Recognition of a Nocardia subtilisin inhibitor domain by a helical minibinder

A site that mixes greasy and polar groups sets a binder two tasks: to shield the nonpolar surface from water, and to supply partners for any polar groups it covers along the way. The site considered here, on a subtilisin inhibitor domain-containing protein from Nocardia, offers methionine, isoleucine and tryptophan in a loop, with histidine, threonine and a charged glutamate nearby. All structures and outcomes below are computed, and no affinity has been measured.

The target, possibly one domain of the full protein: MRVSFRTLLTASGVLLASAALAVPAGADPGPDTQLTLSVARGEGGAPAVREVTLTCDPSGGSHPDADAACQELAATDGDLDALATQDSHTMCTMIWDPVTVTATGARHGRPVEYQHTFASSCVQEGAGAVFRF

The starting binder, of 82 residues: SNKERRAFIPKAIDYLKKAFEVHYKKFKESGNEEKADKIEKLAEKLEKLEKRFKKAGDDSEESKKILKELNKLNAEMIEILQ

In silico complex, binder last:
Amino acid sequence: MRVSFRTLLTASGVLLASAALAVPAGADPGPDTQLTLSVARGEGGAPAVREVTLTCDPSGGSHPDADAACQELAATDGDLDALATQDSHTMCTMIWDPVTVTATGARHGRPVEYQHTFASSCVQEGAGAVFRF
Amino acid sequence: SNKERRAFIPKAIDYLKKAFEVHYKKFKESGNEEKADKIEKLAEKLEKLEKRFKKAGDDSEESKKILKELNKLNAEMIEILQ
């Protein structure tokens, strides 16, 4: 009677608790950088026309040049605004026909929420590799 | 954002000033007084837009209006060049 009662309460609780606590030592925490990047027409609020993922350490995701993007993030310590506003000698029509990029996610355990409006798609192409998707 | 608009406006103004000067001189040298006069009128409009920009400060709606007018000046110049 006591063994059946204890087996019914403790076997169910102990087995579930033991299974829930059996986390393997040395589990990989995953990439240190995980970003979702999107681009839309205008200055914000329009639906994204393209969206990619970027991971770093290790490099990956659907970004077309994840290795270069990750190298830039490392070199600037995640300063997305420096990458968005870098000097470029790309020849662009000097019109205001904007596109807006949003980057959301985490880097080094901290949240990333960044948005930048480029004067045109041509200006976006002159920015850092992280913004060229 | 208004930050990006305000950063772009001086670049667009500087570009148009240089472009109008080049095209004005070209039309004057070739004797095309009609097109030279049209370019000069665009340059006068650009000067007024530059003054509006300097007064605008952080006024977001004024920056949008100025950019719309700068795009229009660029389109009018292209039409004159054809």

On the target, E43, M94, I95, W96 and A119 lie in loops, and H116 and T117 in a strand. The binder meets them with its N-terminal loop (positions 1 and 2), helix 1 (including positions 4 to 15) and helix 3 (including 64 to 74). Each candidate carries two swaps in the binder and is compared with the working design, the best so far, which is replaced only when a candidate improves on it.

(1) The first candidate carries K11Q and A12L, at helix 1 positions that only graze target M94. Here the swaps sharply lower predicted binding. L12 now rests against M94, Q11 remains marginal, and a hydrogen bond to target T117 passes from binder E4 to the backbone of binder S1. These modest changes do not explain so large a loss.

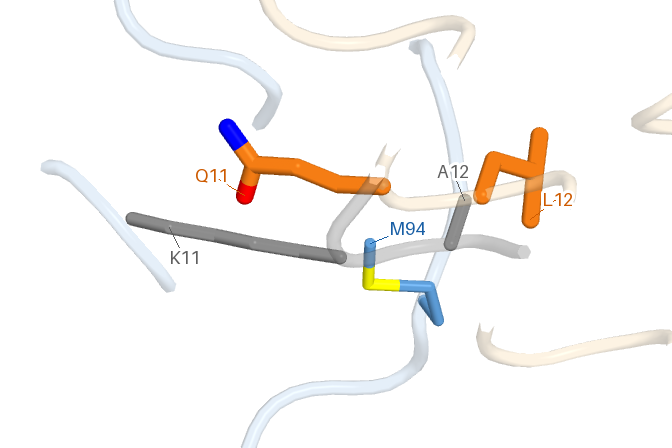
A12L and K11Q beside target M94, with old side chains in gray, new ones in orange and target residues in blue. The close-ups each come from a single predicted structure, whose polar contacts are dashed; the discussion ignores those that don't recur across predictions.

(2) R5W replaces an arginine that lies against target W96 and forms a salt bridge with target E43, while Y15M replaces a tyrosine touching target M94. It would seem that the pair leaves predicted affinity far lower. No reliable binding arrangement emerges. Tryptophan cannot pair with a carboxylate as arginine does, which makes the salt bridge a likely casualty, although the two swaps are not separated.

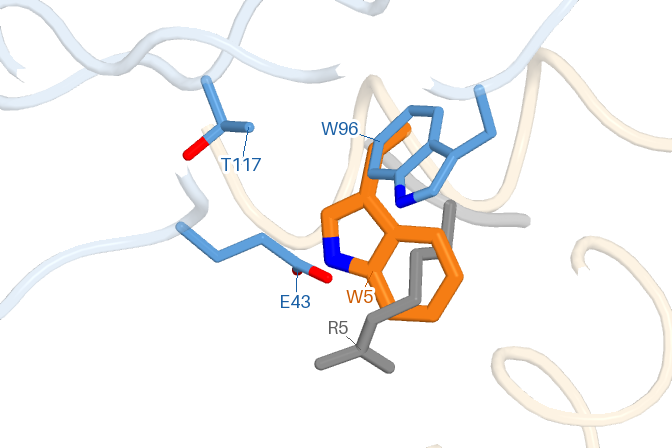
R5W, laid onto the earlier design's pose, with target E43, W96 and T117.

(3) F8L accompanies K11Q. Binder F8 sits among target M94, I95, W96 and A119, whereas K11 only brushes M94. Toward this target the combination is predicted to be strongly unfavorable. The binder cannot be placed with confidence. Leucine is smaller than phenylalanine and lacks its flat face, so it may underfill this patch, but K11Q also appears in candidate 1 and could share the blame.

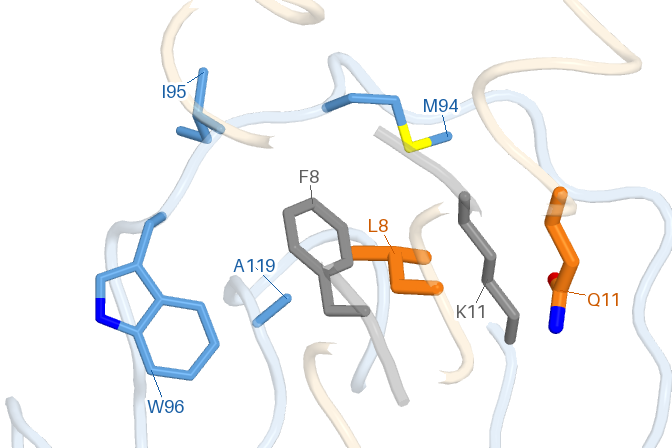
F8L and K11Q with target M94, I95, W96 and A119.

(4) E4Q alters a glutamate that contacts target H116 and T117 and hydrogen-bonds to the T117 backbone. L67A shortens a helix 3 leucine resting on target W96. Predicted binding strength seems level with the working design, which is retained. Q4 keeps only the packing with T117, binder S1 gains a backbone hydrogen bond to that residue, and A67 still reaches W96. Neither the charge at 4 nor the bulk at 67 appears essential in this pairing.

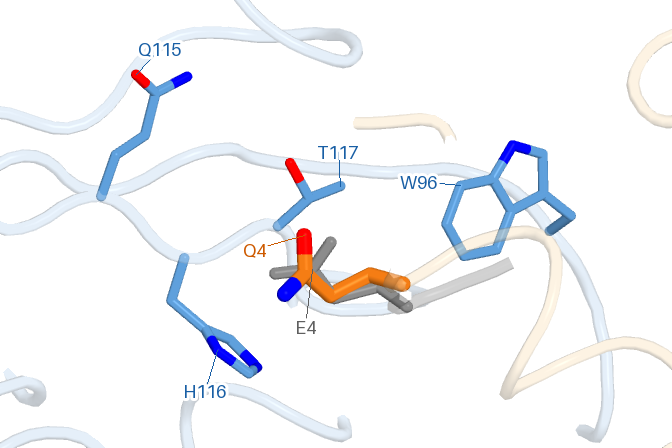
E4Q with target W96, Q115, H116 and T117.

(5) N71D and N74Q both fall in helix 3. Binder N71 touches target I95 and W96 and hydrogen-bonds to the W96 backbone, while N74 skims target T93 and I95. Against the working design, this candidate is computed to be worse. D71 keeps the hydrogen bond and the I95 contact but no longer packs against W96, and Q74 bonds to the target M94 backbone. The cost of holding a charge beside nonpolar side chains may outweigh the added bond.

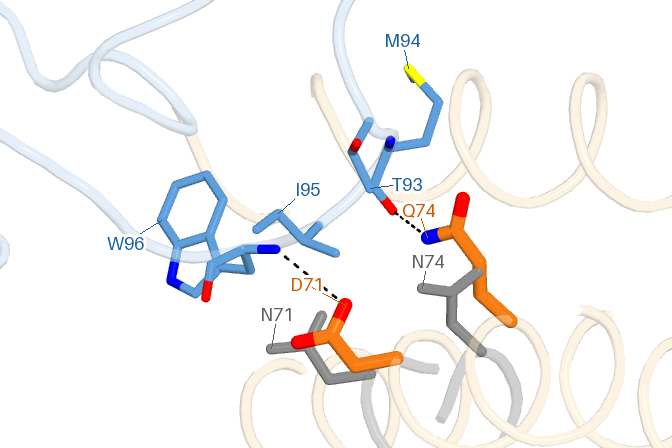
N71D and N74Q with target T93, M94, I95 and W96.

(6) F8L is paired with N71Y, changing both the ring that spans target M94, I95, W96 and A119 and the amide bonded to the W96 backbone. Assuming the binder acquires both, the complex is expected to be much less stable. The model finds no convincing placement. A ring added on helix 3 apparently cannot stand in for one removed from helix 1, and tyrosine may also crowd the target loop.

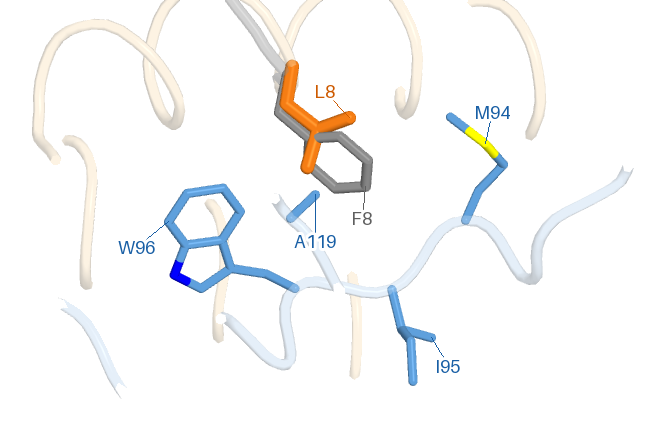
F8L, laid onto the earlier design's pose, with target M94, I95, W96 and A119.

(7) E4D shortens the side chain that reaches target H116 and T117, and F8V shortens the one in the nonpolar patch around target W96. Here the swaps greatly lower predicted binding, leaving the binder's position uncertain. Since position 4 accepts a change in candidate 4, suspicion falls mainly on valine, which covers far less surface than phenylalanine and is less suited to a helix.

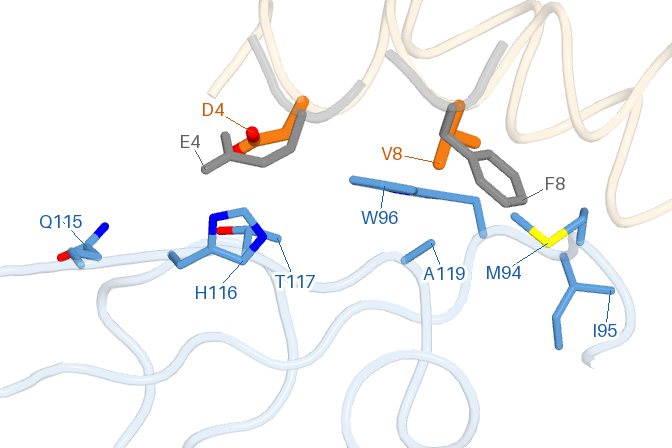
F8V and E4D with target M94, I95, W96, Q115, H116, T117 and A119.

(8) A12D changes the alanine at the fringe of target M94, and N71D the asparagine against target I95 and W96. It would seem that these leave computed affinity much lower. No dependable complex is modelled. N71D is compatible with a defined complex in candidate 5, so the further damage plausibly comes from pressing a second carboxylate toward the methionine.

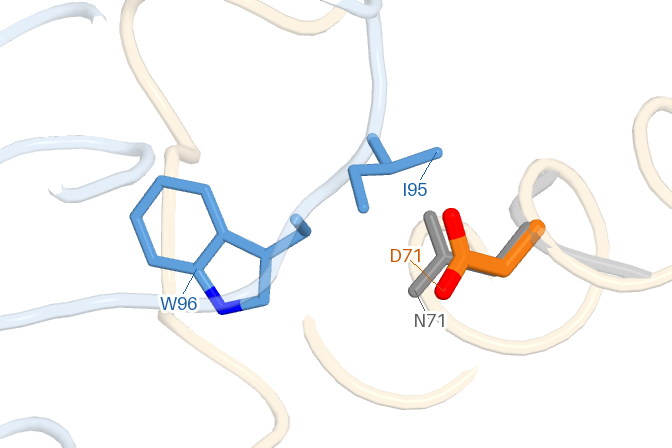
N71D, laid onto the earlier design's pose, with target I95 and W96.

(9) A12L enlarges the residue that grazes target M94, and L67I moves the branch point of the side chain on target W96. The predicted effect is favorable, and this candidate becomes the working design. L12 settles against M94 and I67 stays on W96. The hydrogen bond to target T117 again shifts from binder E4 to S1, and binder N71 leaves target I95. Better burial of M94 is a plausible gain, yet candidate 1 makes the same contact and fares badly, so the partner swap evidently matters.

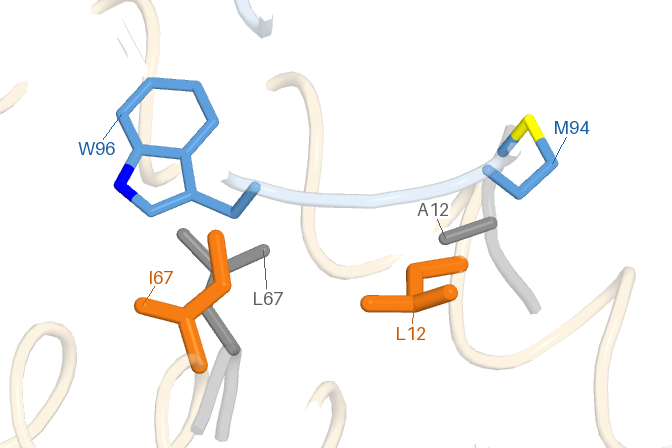
L67I and A12L with target M94 and W96.

(10) L12V and Y15K change two helix 1 residues that now both lie against target M94. Predicted binding strength seems far below that of the working design. V12 hardly reaches the methionine, though K15 still contacts it. On helix 3, N71 loses its packing with target W96, and N74 loses the hydrogen bond it makes to the M94 backbone in the working design. A thinner, charged covering for M94 may loosen the fit along the whole loop.

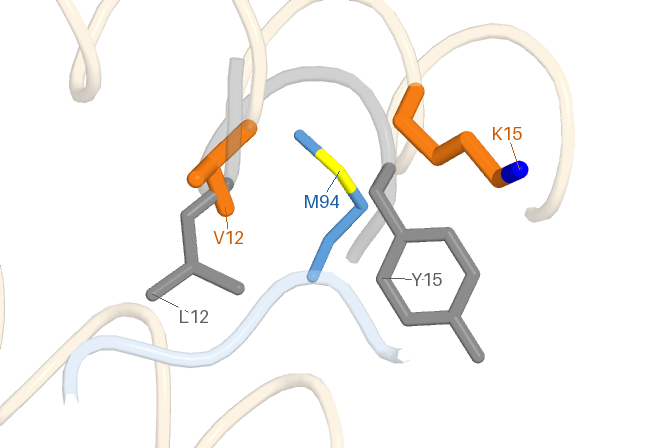
Y15K and L12V beside target M94.

(11) F8M puts a flexible chain where the ring meets target M94, I95, W96 and A119, and Y15W enlarges the aromatic residue on M94. Compared with the working design, the candidate is computed to be far worse, with no trustworthy docking geometry. Methionine is hydrophobic and fairly large, so the result suggests that position 8 needs a rigid, flat shape as well, although the bulk of W15 may contribute.

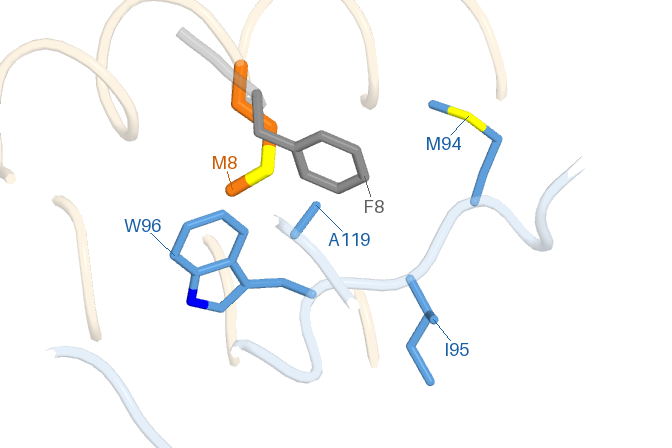
F8M, laid onto the earlier design's pose, with target M94, I95, W96 and A119.

(12) R5K keeps a positive charge at the position that pairs with target E43 and touches target W96, while I67L restores the original leucine beside W96. Assuming both swaps, the modelled complex is much less stable. The binder adopts a different pose, in which neither residue holds a lasting contact. Leucine at 67 supports the starting pose, which points toward R5K: lysine lacks the flat guanidinium group that can bridge a carboxylate while lying against an indole.

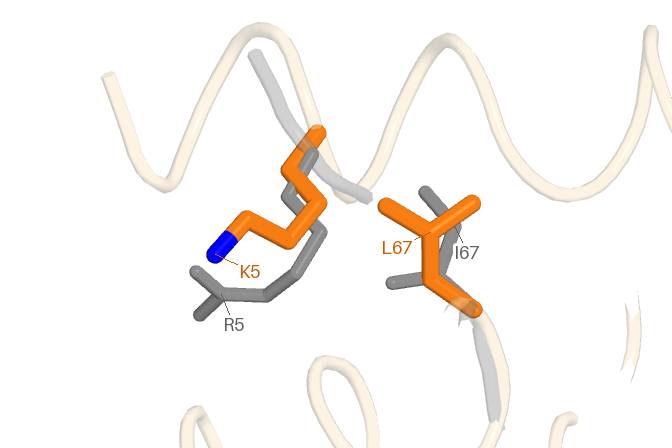
R5K and I67L, with the old binder laid onto the new pose and no target residue close enough to draw.

(13) E4I removes a glutamate that, in the working design, touches target H116 and T117 and hydrogen-bonds to H116. K11M replaces the lysine at the margin of target M94. Here the swaps lower predicted binding by a wide margin. I4 contacts target W96 and T117 but gives up H116, M11 gains no closer hold, and binder S1 loses its backbone bond to target E43. Position 4 may need to be polar, though K11 changes too.

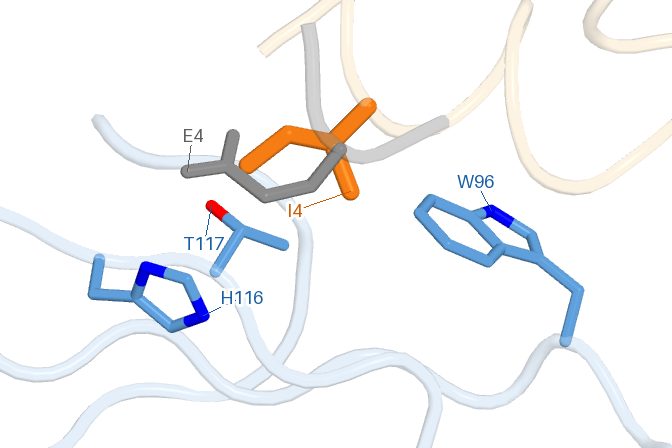
E4I with target W96, H116 and T117.

(14) S1Q changes the terminal residue, whose backbone hydrogen-bonds to target E43 and T117, and Y15M changes the tyrosine on target M94. It would seem that the pair leaves predicted affinity higher, and it is carried forward into the working design. Q1 makes no persistent contact, but binder N2 now lies against E43 and hydrogen-bonds to T117, while M15 stays on M94. Either the rearranged terminus or a more pliable partner for M94 could account for the gain. The presence of Y15M also strengthens the case against R5W in candidate 2.

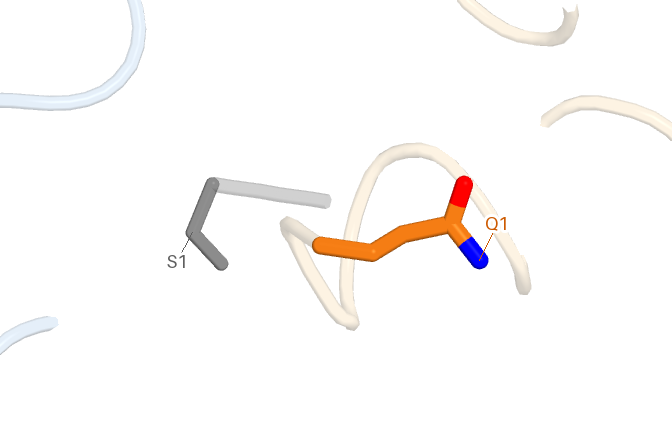
S1Q, with the old binder laid onto the new pose and no target residue close enough to draw.

(15) K64L and N74L place leucines on helix 3, where K64 just brushes target E43 and N74 hydrogen-bonds to the target M94 backbone. Essentially no effect on binding is predicted, and the working design stands. L64 remains peripheral, L74 trades the hydrogen bond for contact with target I95, and binder N71 regains its own I95 contact. The added nonpolar burial may roughly repay the lost bond.

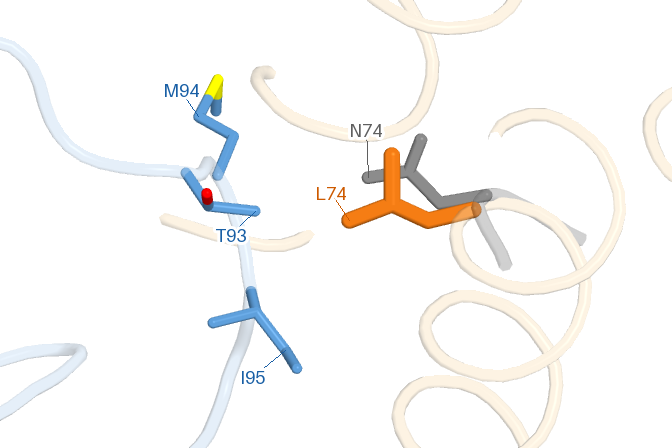
N74L with target T93, M94 and I95.

(16) I67L returns leucine to the position on target W96, and N74H replaces the amide bonded to the target M94 backbone. Computed binding strength seems lower than for the working design. L67 still touches W96, and H74 keeps the bond while adding contact with M94, but binder N71 no longer packs against W96. That loss could reflect either the bulkier imidazole or the altered branching at 67.

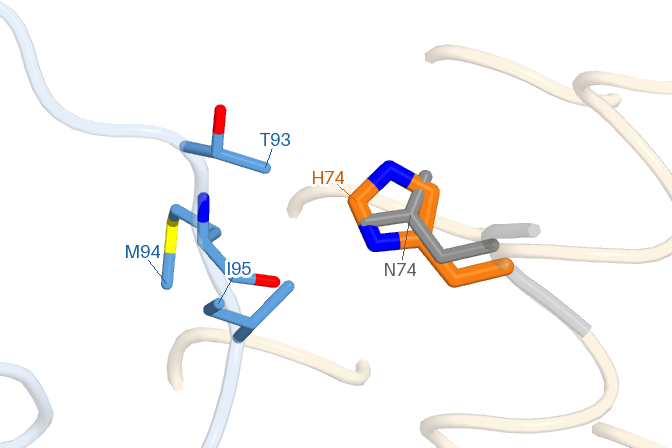
N74H with target T93, M94 and I95.

(17) N2S shortens the residue that contacts target E43 and hydrogen-bonds to target T117. F8V takes the ring away from target M94, I95, W96 and A119. Relative to the working design, the prediction is far worse, and the binder finds no well-defined seat. Every candidate that replaces F8 behaves this way, whatever its partner swap, which makes the missing ring the likeliest cause.

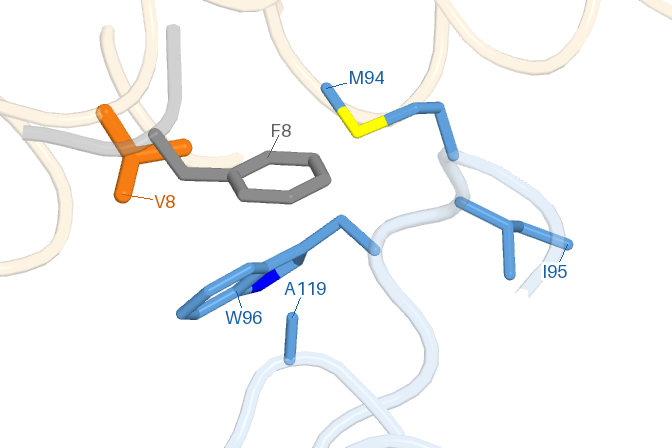
F8V, laid onto the earlier design's pose, with target M94, I95, W96 and A119.

(18) K11L changes the lysine that skims target M94, and N71S shortens the asparagine that touches target W96 and bonds to its backbone. Assuming the binder acquires these, the complex is expected to be less stable. L11 stays marginal, S71 makes no sustained contact, and binder N74 loses its bond to the M94 backbone. Serine is probably too short to hold helix 3 against the loop.

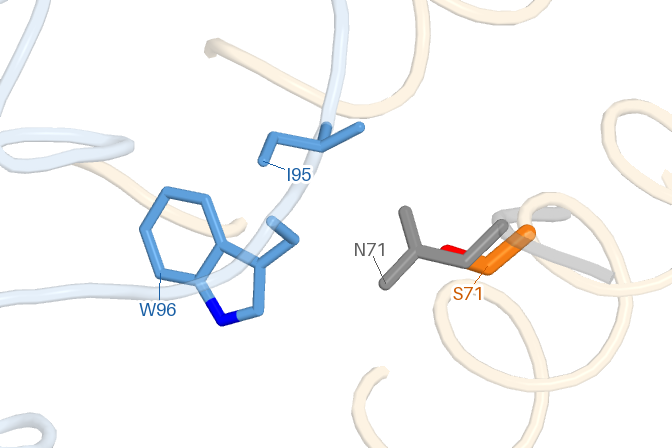
N71S with target I95 and W96.

(19) N2R replaces the asparagine engaged with target E43 and T117, and L12F enlarges the leucine on target M94. Here the swaps steeply lower predicted binding. R2 scarcely meets E43 despite its opposite charge. Binder Q1 instead makes backbone hydrogen bonds to E43 and T117 and touches target Q115, while F12 reaches both M94 and target I95. The new contacts do not explain the loss, though the displaced N2 or crowding by the ring might.

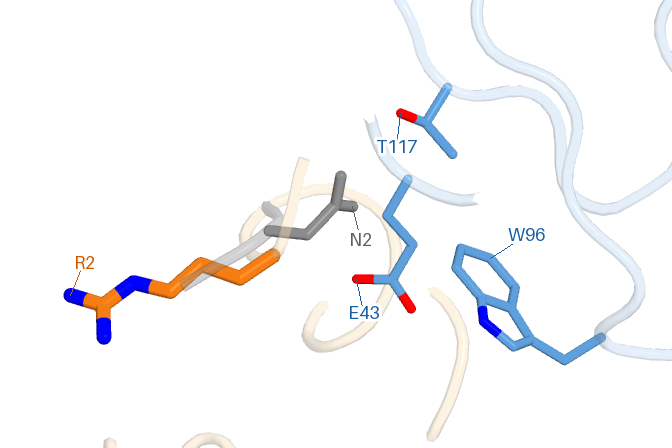
N2R with target E43, W96 and T117.

The best design overall is candidate 14, which carries S1Q, A12L, Y15M and L67I. It is predicted to bind far better than the starting design, and its interface is modelled with confidence.

Its sequence: QNKERRAFIPKLIDMLKKAFEVHYKKFKESGNEEKADKIEKLAEKLEKLEKRFKKAGDDSEESKKIIKELNKLNAEMIEILQ

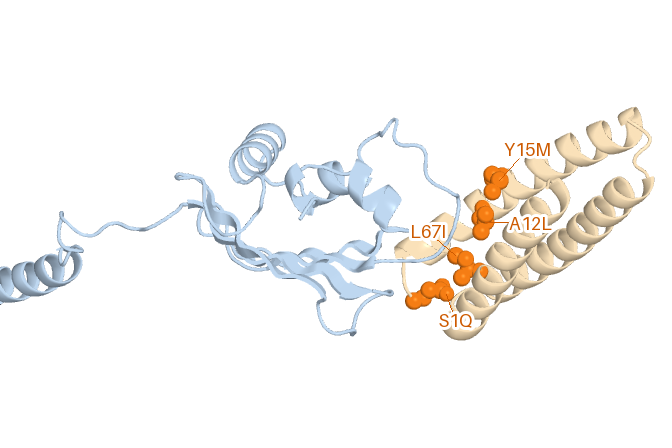
The whole final complex, with the target in pale blue, the binder in pale orange and the side chains that differ from the start as orange spheres.

Because the swaps come in pairs, the preferences of this target are inferences. The predictions favor, above all, phenylalanine at binder position 8, among target M94, I95, W96 and A119, and arginine at 5, bridging to target E43 while lying against W96. Around that core they favor medium-sized nonpolar side chains: leucine at 12 and methionine at 15 over M94, and isoleucine at 67 on W96, although alanine is tolerated there in one pairing.

At the polar rim they favor asparagine at binder position 71 for the target W96 backbone, asparagine at 2 for target T117, and glutamate or perhaps glutamine at 4 near the target strand. Position 74 can serve either through an asparagine bonded to the M94 backbone or through a leucine against I95.

The predictions argue against aliphatic substitutes for binder F8, lysine or tryptophan in place of R5, charges at 12, 15 or 71, and too little reach at 71. Valine and phenylalanine at 12 both appear only in much poorer candidates. Binder K11 is also best retained, since every candidate that replaces it fares worse, for reasons its slight contact with the target does not reveal.